Student: The target is a DUF3303 domain-containing protein from a Candidatus Lokiarchaeota archaeon: MVHIEVTSWFPSLKNQEVTDKYLAILQDPGMPSTVKSLKIFTKAHRKGYQTKAYLEIEPGKLDEAFTDLAPIMALFSEIEGYSFEYGIALSIEESLAAQQ

The starting design is an 87-residue minibinder: SKAEELGERFAKVFYKYLKDPELAEKYGKKGEKVYEETGDPKKAVREAISEYMNDKKESGEKLSISFVALLAEIQVEMMKEVKKVVN

Predicted structure:
Amino acid sequence: MVHIEVTSWFPSLKNQEVTDKYLAILQDPGMPSTVKSLKIFTKAHRKGYQTKAYLEIEPGKLDEAFTDLAPIMALFSEIEGYSFEYGIALSIEESLAAQQ
Amino acid sequence: SKAEELGERFAKVFYKYLKDPELAEKYGKKGEKVYEETGDPKKAVREAISEYMNDKKESGEKLSISFVALLAEIQVEMMKEVKKVVN
């Protein structure tokens, strides 16, 4: 399965605001149903926090997953200093399968 | 019943992350009760997670981004169990 990687950056001053947005999203609409598994890594540094979320998506559901994620990530754009980017991540097994 | 099966599965998810069988049973039973009362498995997930979150708030602990990340991972795993029981 393909993974969406969401990398986010935000200032330490905004930590509570970001936390509150996460909490609100968990209540409505919740994590997208196209996500089969989720791992989130958080790193603190001088200028704030970086998070990396790895969302395992069912094959053929990638467009749907991005469509579901867009409004969620838009809620975070209200927070000054918050930025994010999407990536596609493959496991070793998935990378080998993709070669053929 | 489906509600009882769902509660047991939620408890297993909470135990996986919390390693505390009393808390795991507590939050699993919250999910079971909400499903029994509403028939809404998404609401059962949300309310079980909300109870865990509220217990942390009541302990005086400030919620961190790491804690919220944990809640998000738990929610995804609980929804996987919903799909197994309701589908």

Where do they meet?

Tutor: The site spans a target helix carrying Tyr22, Leu23, Leu26 and Gln27, a loop around Met31, and a strand including Lys36 to Ile40. The binder mainly uses helix 4: Ile65, Val68 and Leu71 face the helix, Gln75 reaches the loop, and Ala69, Glu73 and Val76 meet the strand. All structures and effects on binding here are computed predictions, not measurements.

Student: What happens with binder mutations L71F and K80L?

Tutor: The pair is predicted to be neutral, so the starting design remains the baseline. Position 71 trades target Leu26 for Leu23, and Leu80 rests against target Lys36, which lysine only grazed. Binder Ser50 gains a hydrogen bond to target Gln27, without net benefit.

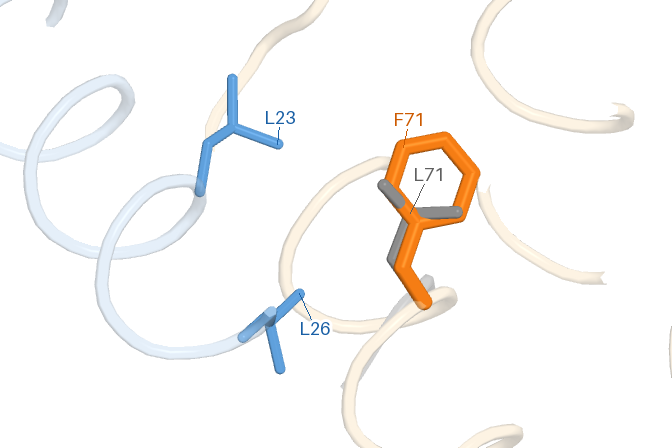
L71F beside target Leu23 and Leu26, with the old side chain gray, the new one orange and target residues blue. Each close-up shows one of several predicted models, with close polar atoms joined by dashes; the description keeps to bonds found in a majority of the models.

Student: And V34T?

Tutor: The calculation is indifferent. This helix 2 position makes no lasting target contact as valine or threonine, and valine stays.

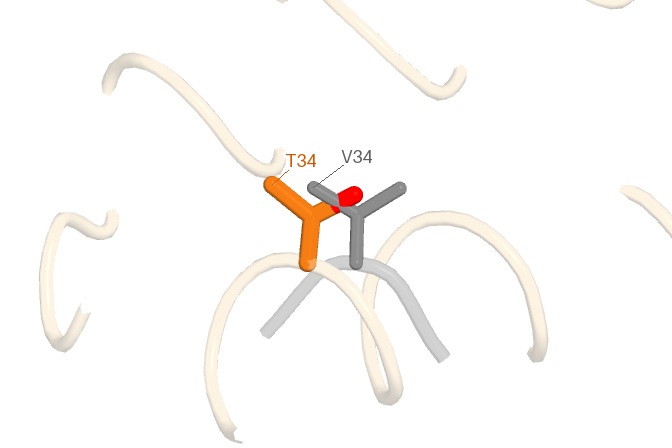
V34T, with no target residue close enough to draw.

Student: What about E77D?

Tutor: It is predicted to be beneficial and joins the baseline. Neither acid, on helix 4, holds a target contact. Binder Ser50 gains its bond to target Gln27, but that also appears in the neutral first candidate, so the contacts leave the gain unexplained.

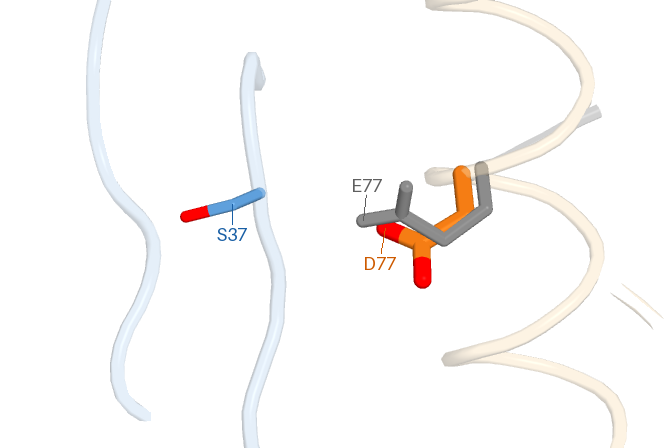
E77D near target Ser37.

Student: How does S66K fare?

Tutor: The modelled interface is about as good as before, and the baseline stands. Serine, on helix 4, only brushes target Thr42, and lysine finds no steady partner.

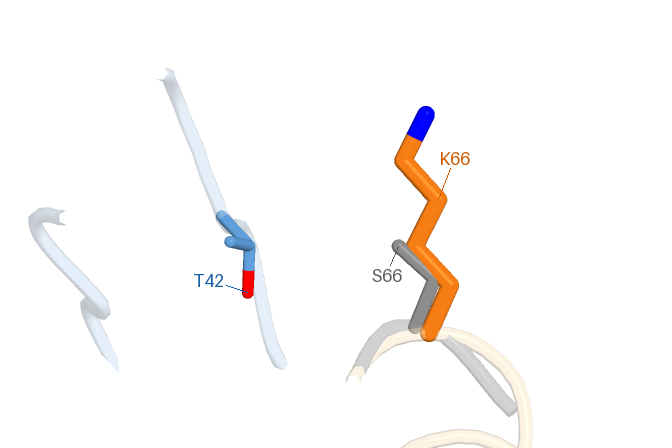
S66K near target Thr42.

Student: What do I65F and K80R do together?

Tutor: The modelled interface improves, and both are carried forward. Where isoleucine met target Tyr22, Phe65 also reaches Val18 and Thr51, plausibly filling the space between helix and sheet. Arg80 hydrogen-bonds to the backbone of target Lys36, and binder Lys83 settles against target Ser33. Either mutation could be responsible.

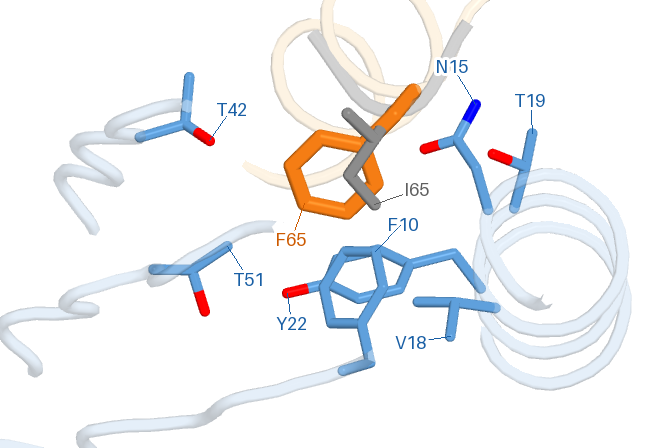
I65F among target residues including Val18, Tyr22 and Thr51.

Student: And R46Y with F65L?

Tutor: This candidate is predicted to be neutral and is not kept. On helix 3, Tyr46 adds target Leu26 to arginine's Gln27 contact. Leu65 retains target Tyr22 but exchanges Val18 and Thr51 for Phe10. Another hydrophobic residue may suffice there, or new contacts elsewhere, including with the target loop, may compensate.

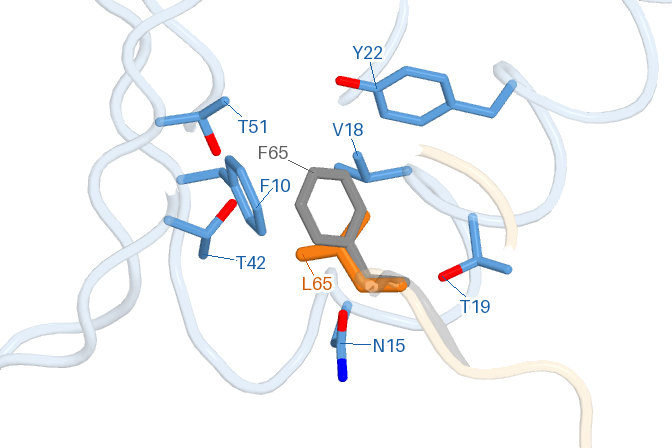
F65L among target residues including Phe10, Val18, Tyr22 and Thr51.

Student: What about S50P with F65Q?

Tutor: The calculation strongly disfavors it. Proline loses the hydrogen bond to target Gln27 and may distort helix 3. Gln65 touches target Phe10 and Tyr22 and hydrogen-bonds to Thr42, but gives up Val18 and Thr51. Burying an amide beside aromatic rings may cost more than that bond repays.

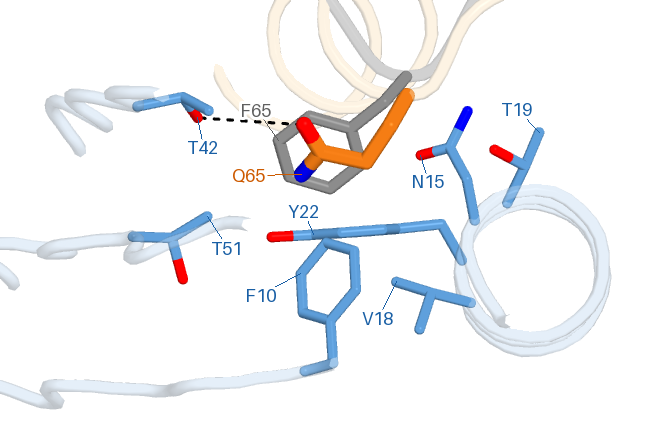
F65Q among target residues including Phe10, Tyr22 and Thr42.

Student: How about R46L and E73K?

Tutor: Together they are predicted to be neutral, leaving the baseline unchanged. Lys73 forfeits the salt bridge to target Lys39 and the hydrogen bond to the Ile40 backbone. Leu46 keeps target Gln27 and adds Pro29, whose backbone also bonds to binder Lys42. Such gains may offset the losses, or the salt bridge may matter little.

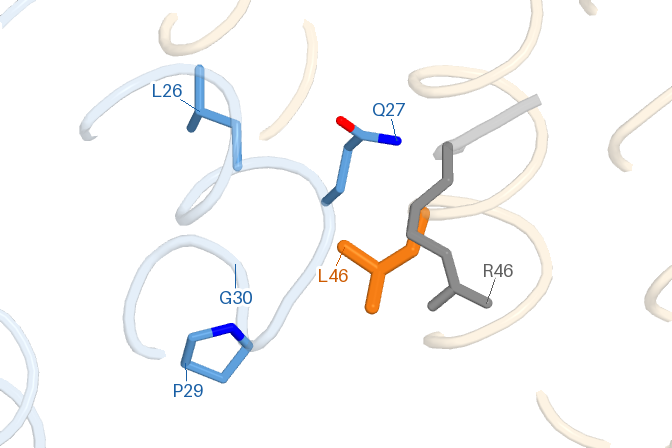
R46L beside target Leu26, Gln27, Pro29 and Gly30.

Student: What does S50T do?

Tutor: It is neither favored nor disfavored, so serine stays. Both side chains carry a hydroxyl, and both residues hydrogen-bond to target Gln27.

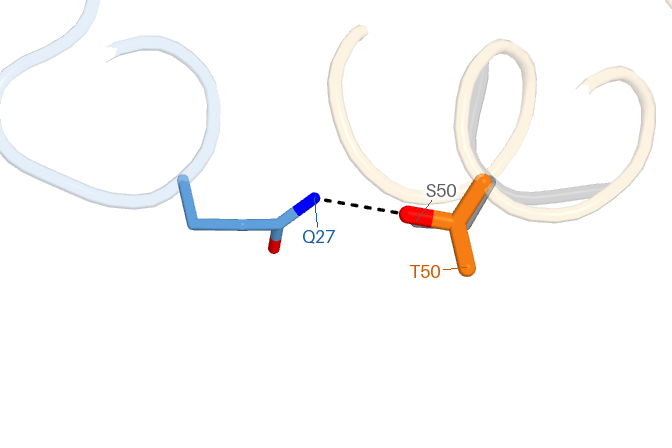
S50T beside target Gln27.

Student: And L71Y?

Tutor: The modelled interface deteriorates. Tyrosine touches target Leu23 as well as Leu26, but binder Gln75 and Lys83 lose their packing against target Leu26 and Ser33, respectively. Since phenylalanine seems tolerated in an earlier pair, the hydroxyl may be what suits this greasy patch poorly.

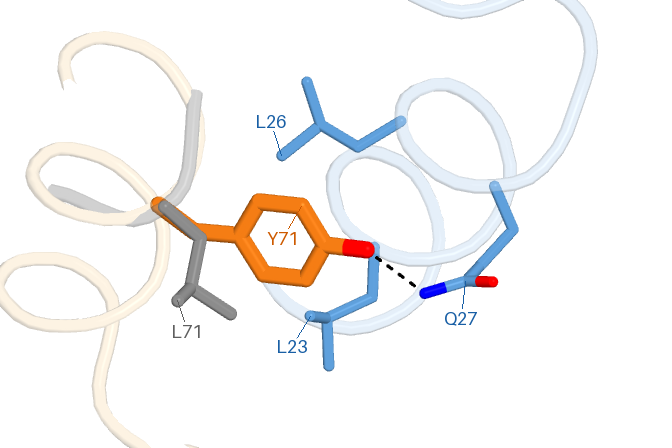
L71Y beside target Leu23, Leu26 and Gln27.

Student: What comes of K42E with L71H?

Tutor: The pair is predicted to be strongly deleterious. Position 42, on helix 3, has no steady target contact either way, while histidine keeps little of leucine's hold on target Leu26. That fits a nonpolar preference at 71, though the charge reversal could contribute.

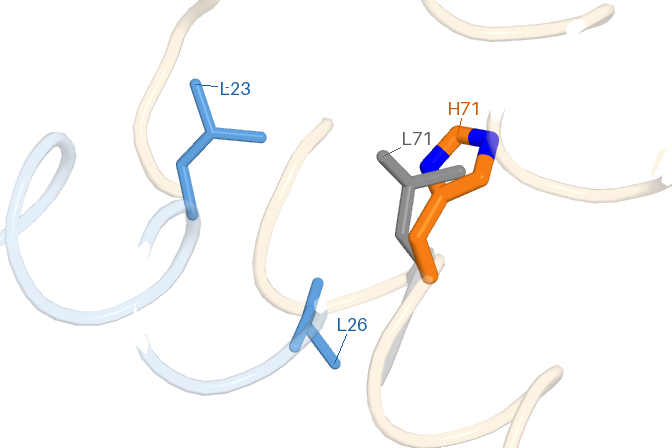
L71H beside target Leu23 and Leu26.

Student: What about E51A with Q75R?

Tutor: The calculation favors this candidate, which becomes the baseline. Position 51, on helix 3, engages the target neither before nor after. Arg75 keeps glutamine's packing and backbone hydrogen bond with target Leu26, loses the bond to Met31, and lies against Gly30. Its length may suit the helix's end, but an indirect effect of Ala51 remains possible.

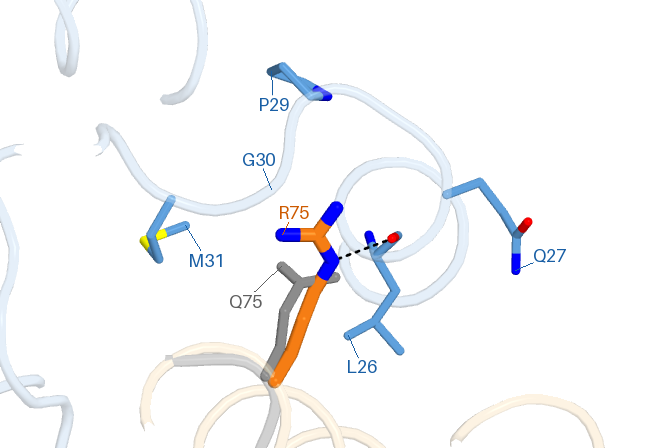
Q75R among target residues including Leu26, Gly30 and Met31.

Student: And L63P with F65I?

Tutor: The modelled interface deteriorates sharply. In a binder loop, Pro63 meets target Leu23, whereas leucine skimmed Thr19. Ile65 keeps target Tyr22 but loses Val18 and Thr51, and binder Val68, Arg75 and Val76 also shed contacts. New contacts from helix 3 to target Gln27 apparently cannot compensate.

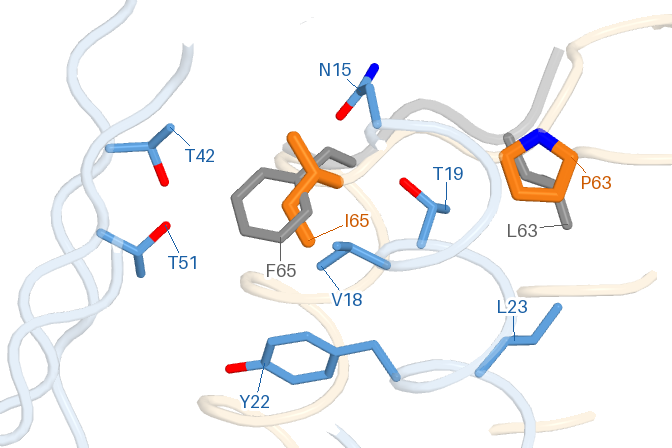
F65I and L63P among target residues including Val18, Thr19, Tyr22 and Leu23.

Student: How do L63V and V76I fare?

Tutor: They are strongly disfavored by the calculation. No reliable bound arrangement emerges, so there are no new contacts to interpret. Binder Leu63 only grazes target Thr19, while Val76 nestles among target Met31, Val35, Ser37 and Leu38. Isoleucine might overfill that space, but neither mutation is tested alone.

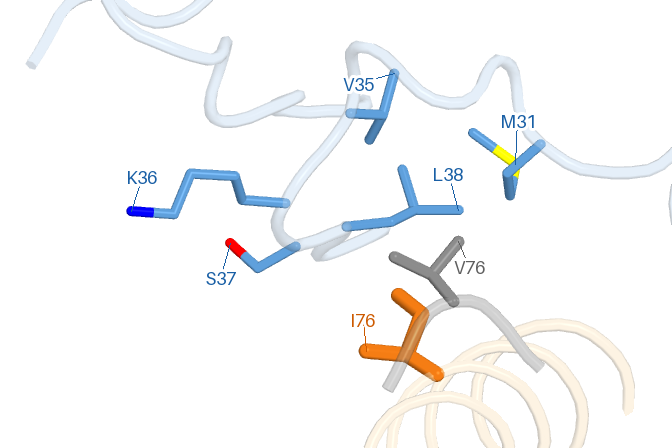
V76I with target Met31, Val35, Lys36, Ser37 and Leu38.

Student: What happens with M53I and F65I?

Tutor: The predicted effect is strongly deleterious. Position 53, on helix 3, stays marginal, brushing target Leu23 and now Gln27. Ile65 again loses target Val18 and Thr51, and binder Val68 loses target Thr19. The repetition implicates F65I without isolating it.

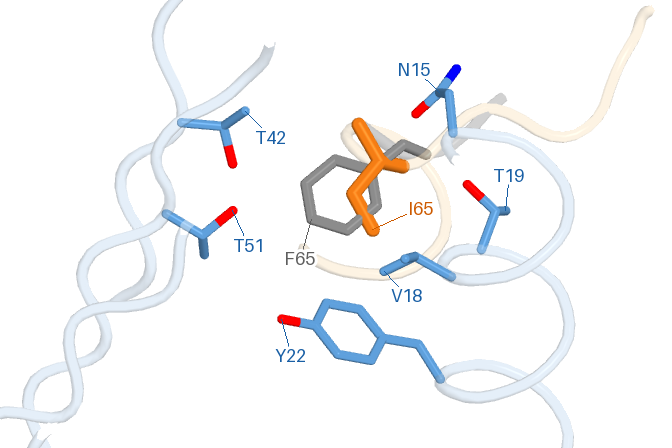
F65I among target residues including Val18, Thr19, Tyr22 and Thr51.

Student: And S64N?

Tutor: The calculation disfavors it. Either residue in this binder loop only skims target Thr19. Distant binder Arg80 loses its packing against target Lys36, but the local contacts offer no explanation.

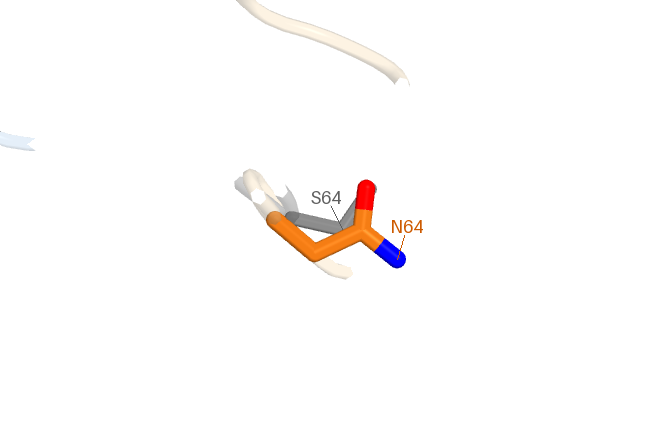
S64N, with no target residue close enough to draw.

Student: Which design is best overall?

Tutor: The one carrying E51A, I65F, Q75R, E77D and K80R, whose confidently modelled interface improves greatly on the start: SKAEELGERFAKVFYKYLKDPELAEKYGKKGEKVYEETGDPKKAVREAISAYMNDKKESGEKLSFSFVALLAEIRVDMMREVKKVVN

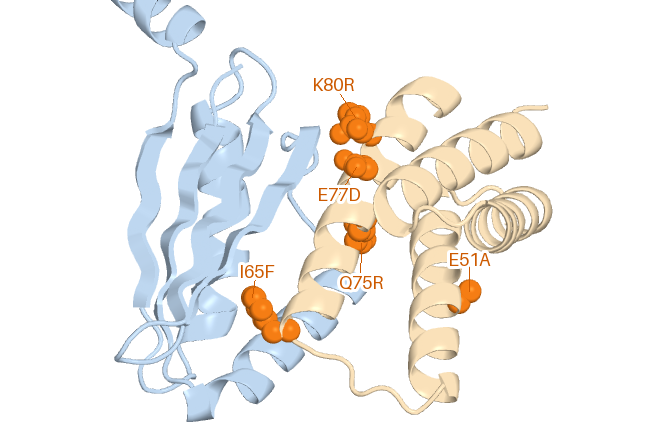
The final complex, with the target pale blue, the binder pale orange and mutated side chains as orange spheres.

Student: So what does this target want from a binder?

Tutor: The predictions favor a helix with a hydrophobic face. Binder Phe65 spans target Val18, Tyr22 and Thr51, with leucine a possible alternative. Binder Val68 and Leu71 cover the target helix, Ala69 meets target Ile40, and compact Val76 fits between loop and strand.

Around these, the favored design has long, charged side chains bonding to the target backbone: binder Arg75 to Leu26, Arg80 to Lys36, and Lys83 to Ser33. Lys83 also forms a salt bridge with target Glu58, as binder Glu73 does with target Lys39, though Glu73 appears replaceable alongside R46L.

On the binder, the predictions argue against tyrosine at 71 and asparagine at 64. Judging from paired mutations only, they also discourage histidine at 71, glutamine or isoleucine at 65, proline at 50, replacing Leu63, and extra bulk at 76.